Shaping a minibinder for the flagellar protein FliT

The target is FliT, a flagellar protein from Spirochaetia, possibly represented here by one domain. The binding site combines a strand near its N-terminus with neighbouring helices and loops. All structures and binding changes below are a computational model's predictions, not experimental observations.

Target sequence: MDRQIVMIDSAARSMQEMLLLPRDEALDIITRALLDELGDRNTRLENVLRSSKAEQTAFLRGVVGKVEASLRQKDEYDEDAVSRGIQKIMKIWHESWSLGTH

Starting 81-residue binder: DSAQFPPAFLPQIAESALEDGFDFLFEGAGLSDEEVDRQIRRAAEQLLEYMRRRGIRVRIVVEVLKERKGFYLVRLTAVPA

Co-folded model of the target and the binder:
């Protein structure tokens, strides 16, 4: 089977803790960003998982950029906290992504 | 061949499942509902087997929280058997 499981739990928990978001809202923001980035690239997750590390990194930057855009639309957020949270999410996802593509 | 968790992550997955649930996305575009269910259950069975080998007596509750564009947001919760 060429379908892949995406590990979003750690990223969502990090958003919840660092940005004080409800878990379900964090999951929704991440899921929408992921799907929208796949749509923008007209591709499927399995193709991204089989691509080069450079392409995977570009994809993750795109997803994280969409997550950041969603967060900036919310009232009363700390820009520094969002920036730090986004960097941590990128790191967590990059690490989990590498382990989860085997 | 089937959708399975990386074995290195099973301890973390089990910890989350025991606490308040472990969430993941499954890409099931183009699959029938029955095939999606089968693949999600295989992932849950992997977690169950891991926990049984550790002597932890549980059953795995599977919840499909959301479906969007062929992706399924799934929560696995480990509860006492």
């Amino acid at each position: 089977m060429d379908r892949q499981i995406v590990m979003i739990d750690s990223a969502a928990r990090s958003m919840q803790e660092m940005l004080l978001l409800p878990r379900d809202e964090a999951l929704d923001i991440i899921t929408r960003a992921l799907l929208d980035e796949l749509g923008d690239r007209n591709t499927r997750l399995e193709n991204v998982l089989r691509s080069s590390k450079a392409e995977q990194t570009a994809f993750l930057r795109g997803v994280v950029g969409k997550v950041e855009a969603s967060l900036r639309q919310k009232d009363e957020y700390d820009e520094d906290a969002v920036s730090r949270g986004i960097q941590k999410i990128m790191k967590i996802w990059h690490e989990s992504w590498s382990l989860g593509t085997h | 061949d089937s959708a399975q968790f990386p074995p290195a992550f099973l301890p973390q997955i089990a910890e989350s499942a025991l606490e308040d649930g472990f969430d993941f996305l499954f890409e099931g575009a183009g699959l029938s509902d029955e095939e999606v269910d089968r693949q999600i259950r295989r992932a849950a069975e992997q977690l169950l087997e891991y926990m049984r080998r550790r002597g932890i007596r549980v059953r795995i509750v599977v919840e499909v929280l959301k479906e969007r564009k062929g992706f399924y947001l799934v929560r696995l919760t480990a509860v006492p058997a």

Each candidate is built on and compared with the incumbent, the best design so far. Substitutions are always in the binder, and target residues are marked as such.

Binder F9, on the first helix, rests against target M7, S96 and L99; loop D20 forms salt bridges with target R13 and R23; helical A43 grazes target I5. How would F9L/D20Q/A43I change predicted engagement? It stays about the same, and the starting design remains. L9 makes only light contact and the bridges vanish, but I43 meets target I5, perhaps compensating.

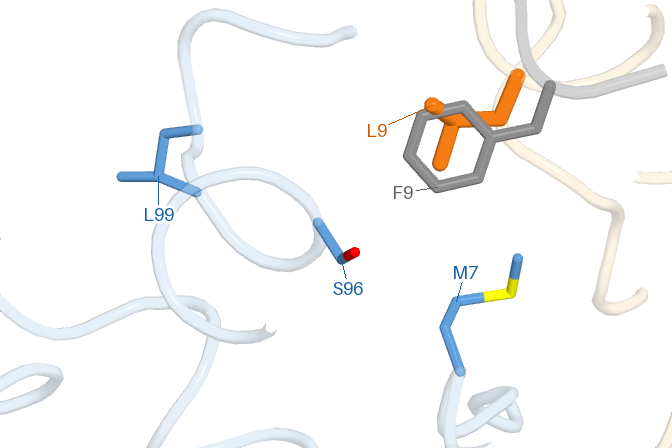
F9L near target M7, S96 and L99, with the old side chain gray, the new one orange and target residues blue. These views use one predicted model apiece and draw its polar contacts as dashes; the text counts only contacts that most of the models share.

Binder loop residue P6 brushes target L99 and G100, while L31 has no lasting contact. Would P6Y/L31M make a stronger or weaker predicted binder? Neither; it is comparable and is not kept. Y6 lies against target R3, L99 and G100, and M31 stays unengaged. The added contact brings no evident benefit.

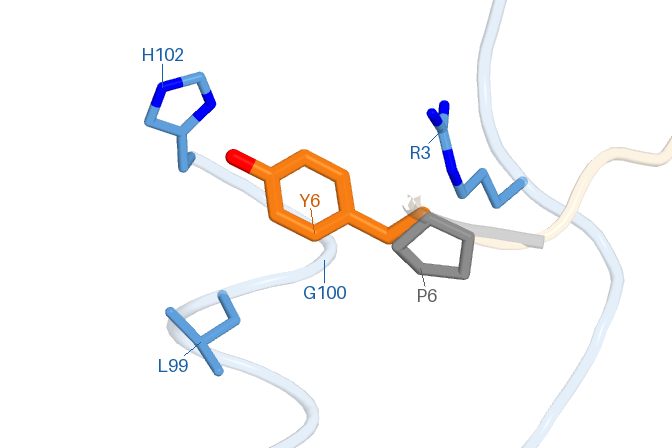
P6Y near target R3, L99 and G100.

Binder Q12 hydrogen-bonds to target S10. On the first strand, F24 touches target I5, and L25 touches target I8 and T31. Is Q12F/F24I/L25V likely to hurt the modelled interaction? Yes, and it is dropped. I24 still meets target I5, but F12 cannot supply the hydrogen bond and the shorter V25 misses target T31. Either loss could matter.

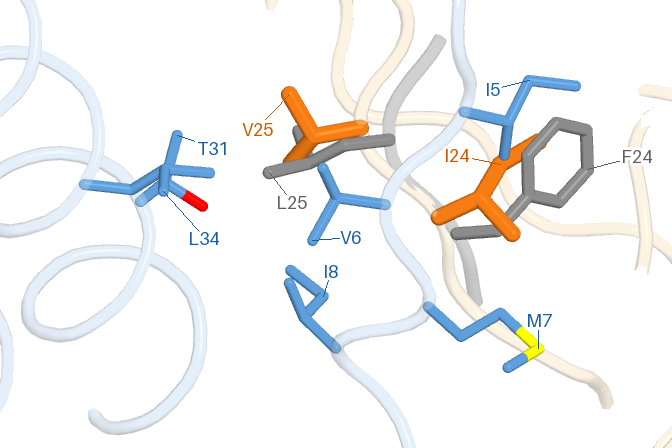
F24I and L25V near target I5, V6, I8 and T31.

Binder F22, on the first strand, contacts target M7 and D9; F71, on the third, covers target L35, L38 and L45. Would you expect P6M/F22K/F71L, which also replaces the lightly engaged proline, to destabilise the complex? Yes, severely in the prediction, so it is discarded. No reliable placement emerges. Removing aromatic rings from two hydrophobic patches is a plausible cause.

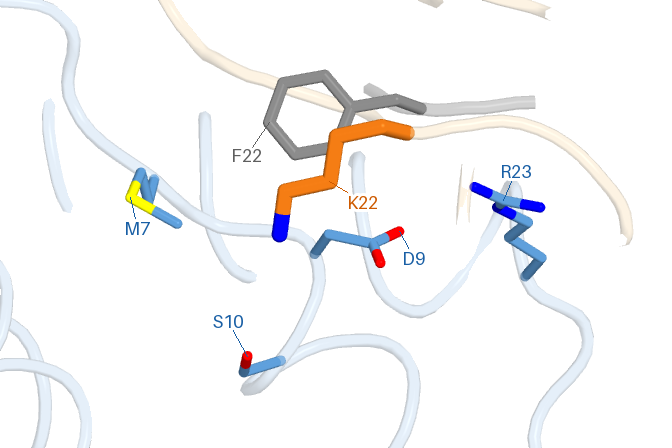
F22K near target M7 and D9.

Binder F9 lies against target M7, S96 and L99, and second-strand R68 against target L35 and the similarly charged R32. Does F9E/R68E compromise predicted binding? It strengthens it, and this candidate becomes the incumbent. E9 retains only target M7, E68 retains target L35, and binder F71 adds target L34. Relieving repulsion from target R32 may outweigh the lost ring.

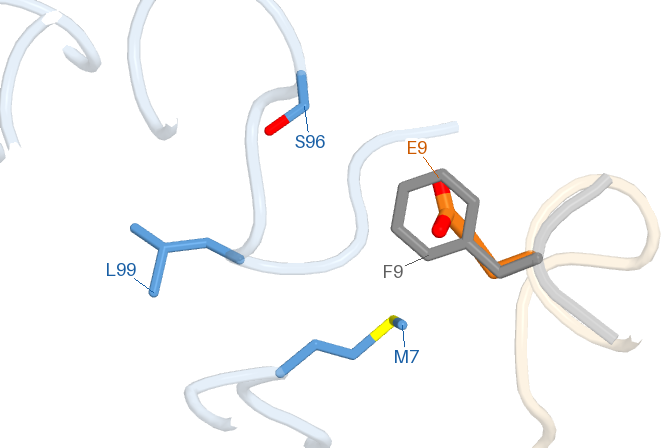
F9E near target M7, S96 and L99.

Binder D1 contacts target M1, E9 touches target M7, and third-strand R75 bridges to target D24 near target R23. Gain, loss or no change from D1E/E9D/R75Y? A large predicted loss, so the incumbent stays. The model cannot place the binder with confidence. Tyrosine cannot form the salt bridge and aspartate has less reach, though neither effect is isolated.

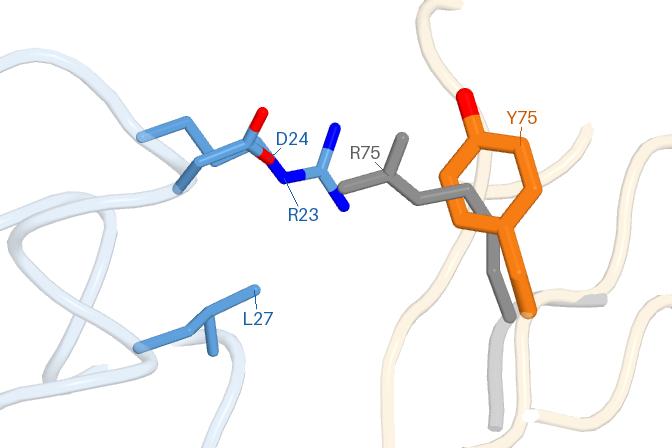
R75Y near target R23, D24 and L27.

On the binder's first strand, D23 bridges to target R23 and contacts target D9 and L27, while F26 touches target Q4. What would D23Y/F26W do to predicted engagement? It weakens it greatly and is rejected. With no dependable structure, one can only suspect that larger rings crowd the paired strands.

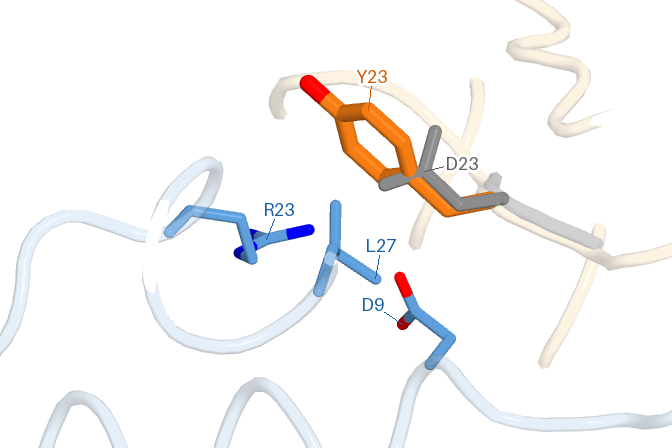
D23Y near target D9, R23 and L27.

Binder Q12 now skims target S10, the loop backbone at G21 hydrogen-bonds to target R13 and R23, and F22 meets target M7 and D9. Stronger or weaker with Q12Y/G21Y/F22Y? Much weaker, as modelled, and not retained. Y12 reaches target R13 and Y22 keeps its partners, but the binder shifts and position 21 loses its bonds. That turn may need glycine's flexibility.

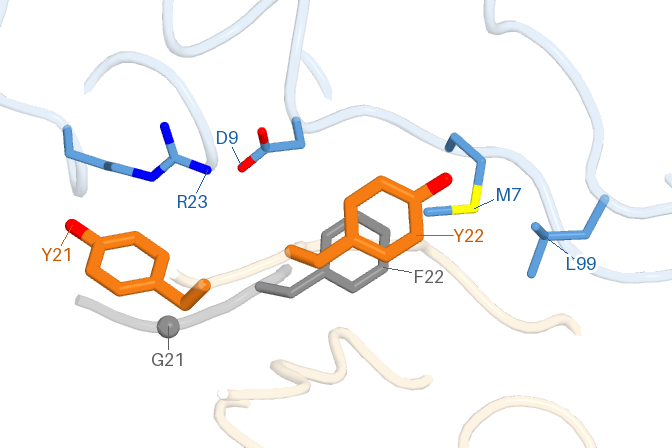
G21Y and F22Y near target M7, D9 and R23.

Binder F24 touches target I5. Along the same strand, E27 pairs with the backbone of target Q4, bridges to target R44 and hydrogen-bonds to the backbone of target L45 and E46. Is F24K/E27N likely to hurt? Yes, predicted binding falls sharply, and it is set aside. No trustworthy complex results, possibly because a charge replaces a hydrophobic contact while the acid disappears.

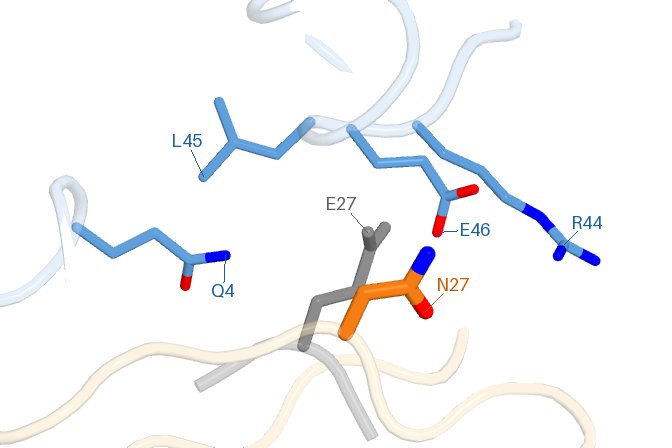
E27N near target Q4, R44, L45 and E46.

Binder F26 rests on target Q4, and E27 reaches target R44, L45 and E46. Would F26N/E27G destabilise the modelled complex? Yes, so the incumbent holds. N26 touches target I5, while G27 keeps only the backbone pairing with target Q4. Glycine removes the side-chain contacts and probably loosens the strand.

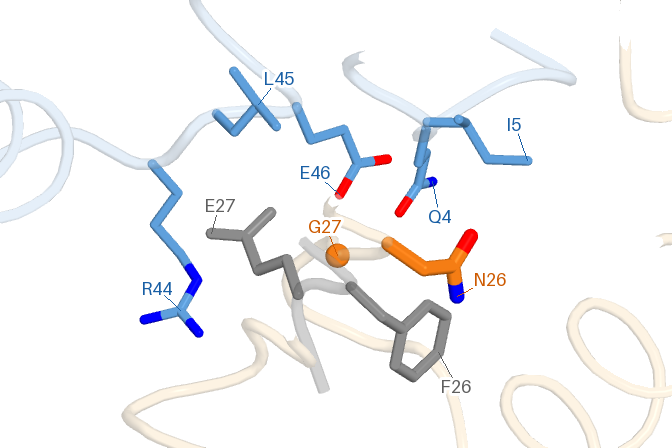
F26N and E27G near target Q4, I5, R44 and L45.

In the binder's loops, Q4 grazes target R3 and I5, and K69 currently lacks a steady partner; strand residue F26 touches target Q4. Does Q4M/F26L/K69R compromise binding? No, predicted binding improves, and all three substitutions carry forward. M4 remains peripheral, L26 meets target I5, and R69 lies along target L35 and bridges to target D36. Arginine's reach may help, but it is not tested alone.

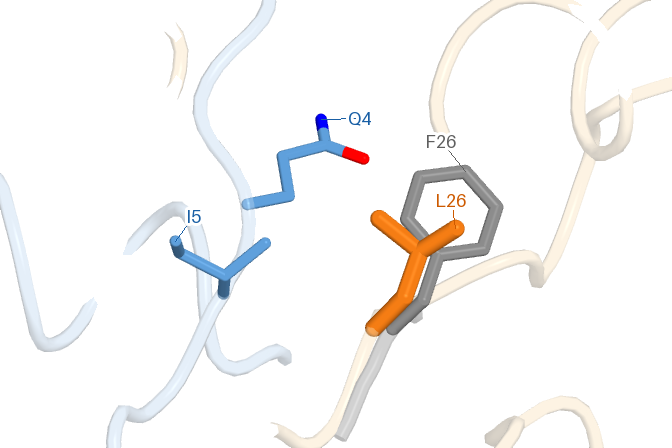
F26L near target Q4 and I5.

Binder E27 contacts target Q4 and L45 and the backbone of target E46, whereas helical R42 is unengaged. Gain, loss or no change from E27W/R42K? A predicted loss, and it is dropped. K42 remains unengaged, while W27 keeps the strand pairing and adds target L38. Contacts alone do not explain this; a small acid may suit the pocket better.

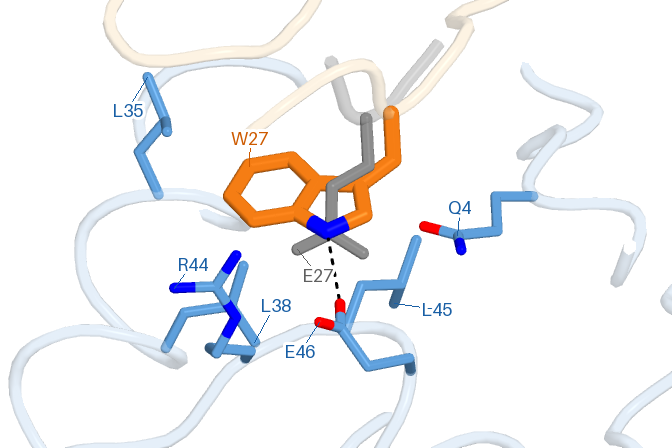
E27W near target Q4, L38, L45 and E46.

Binder E9 touches target M7, E27 sits against target Q4 and L45, and loop residue A29 brushes target R44. How would E9F/E27D/A29Q alter predicted engagement? It strengthens it, giving a new incumbent. The restored F9 covers target M7, S96 and L99, plausibly burying more hydrophobic surface. D27 keeps target Q4 and L45 but loses the bonds to the target's L45–E46 backbone, and Q29 makes little contact.

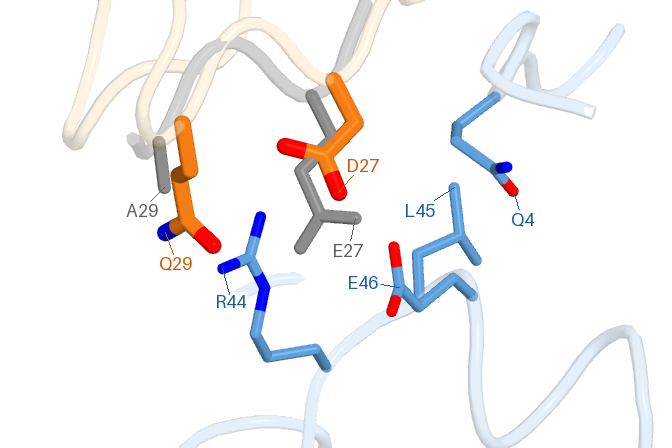
E27D and A29Q near target Q4, R44 and L45.

Binder S2 and L18 have no stable partners; D23 bridges to target R23 but sits near the negative target D9. Would S2P/L18K/D23A be stronger or weaker? Neither, in the prediction, and the incumbent stays. P2 touches target D2, K18 stays free, and A23 retains target L27 and a bond to target D9. Losing both an attraction and a repulsion may roughly cancel.

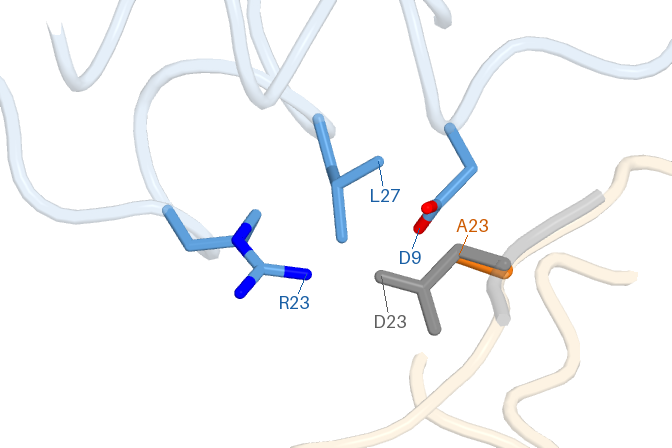
D23A near target D9, R23 and L27.

Binder E68 and R69 both touch target L35, with R69 also bridging to target D36; helical M51 has no regular contact. Is M51F/E68I/R69K likely to hurt the predicted interaction? Yes, and it is not kept. F51 stays unengaged and I68 keeps target L35, but K69 loses its contacts, which supports a role for arginine there.

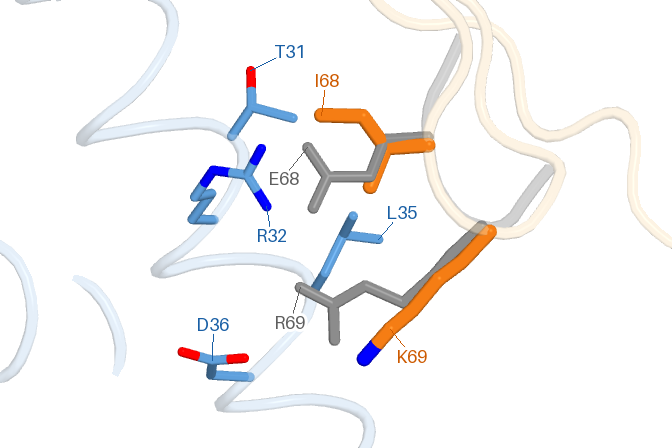
E68I and R69K near target R32, L35 and D36.

Binder S2 is unengaged, D23 bridges to target R23, and helical Q39 skims target D2 and R3. Would you expect S2P/D23A/Q39N to destabilise the complex? No, predicted stability is similar, and the incumbent remains. P2 finds no partner, N39 touches target M1, and A23 still meets target L27. The missing bridge again seems dispensable.

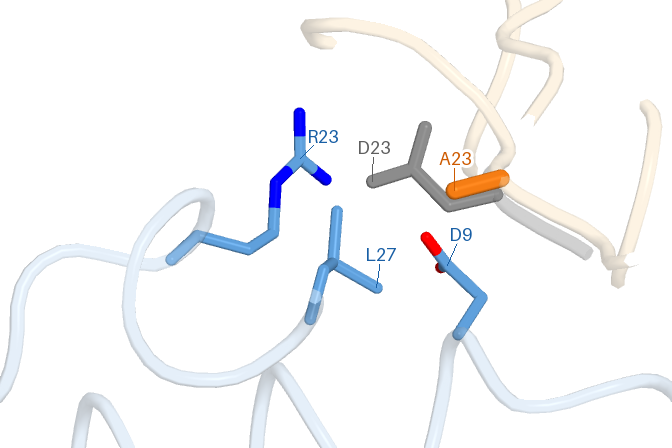
D23A beside target D9, R23 and L27.

Binder D20 bridges to target R13 and R23, Q29 grazes target R44, and S2 is free. Does S2Y/D20Q/Q29G compromise predicted binding? Yes, so it is rejected. Y2 gains target R3, but G29 loses contact, Q20 forms no bridges, and binder G21 and R75 lose polar links. The acid probably steadies this region, although D20Q is tolerated earlier in different company.

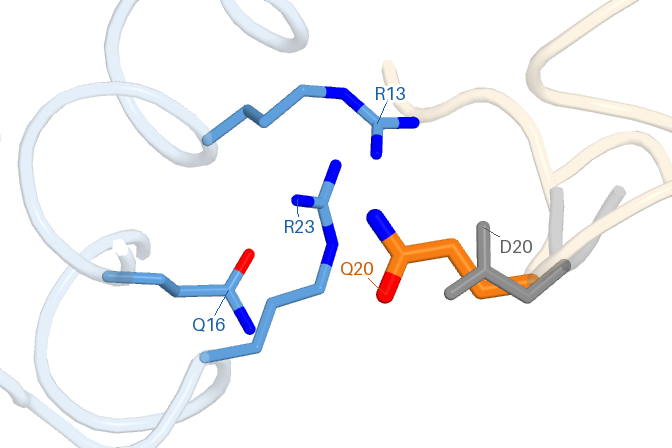
D20Q near target R13, Q16 and R23.

Binder D23 contacts target D9, R23 and L27, while S2 and helical D33 make no steady contact. Gain, loss or no change from S2P/D23A/D33R? Essentially no predicted change, and the incumbent stands. P2 just brushes target D2, R33 stays unengaged, and A23 keeps a backbone-mediated bond to target D9, suggesting that charge matters little at this position.

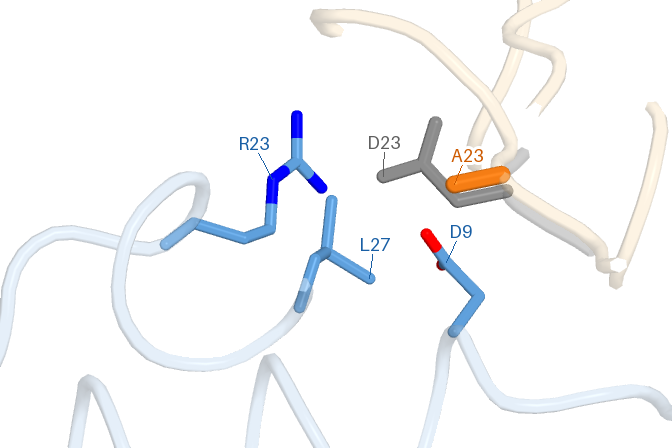
D23A with target D9, R23 and L27.

The best design is the one produced by E9F/E27D/A29Q. It differs from the start by Q4M/F26L/E27D/A29Q/R68E/K69R and is predicted to bind far better, with a confidently modelled interface.

Final binder: DSAMFPPAFLPQIAESALEDGFDFLLDGQGLSDEEVDRQIRRAAEQLLEYMRRRGIRVRIVVEVLKEERGFYLVRLTAVPA

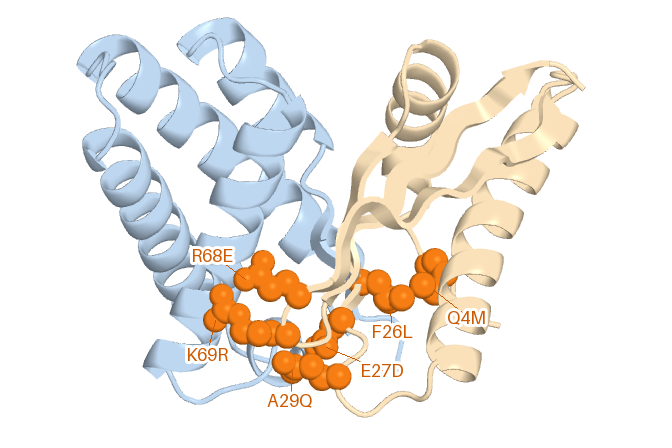
The final complex, with the target pale blue, the binder pale orange and side chains that differ from the start as orange spheres.

Since substitutions come in groups, individual preferences are inferences. The predictions favor a binder strand that pairs with target Q4, V6 and D9, supported by hydrophobic side chains: F22 and F9 against target M7, F24 against target I5, and L25 against target I8 and T31. Binder F9 also covers target L99, though smaller residues can be accommodated, and F71 covers target L34, L35, L38 and L45.

Around this core, they favor binder D20 and G21 beside target R13 and R23, an acid at binder 27, glutamate at binder 68 near target R32, and arginines at binder 69 and 75 facing target D36 and D24. Binder 23 accepts aspartate or alanine. They disfavor lysine at binder 22 or 24 and bulky rings at binder 21, 23 or 27, and offer little reward for extra contacts at the binder's N-terminus.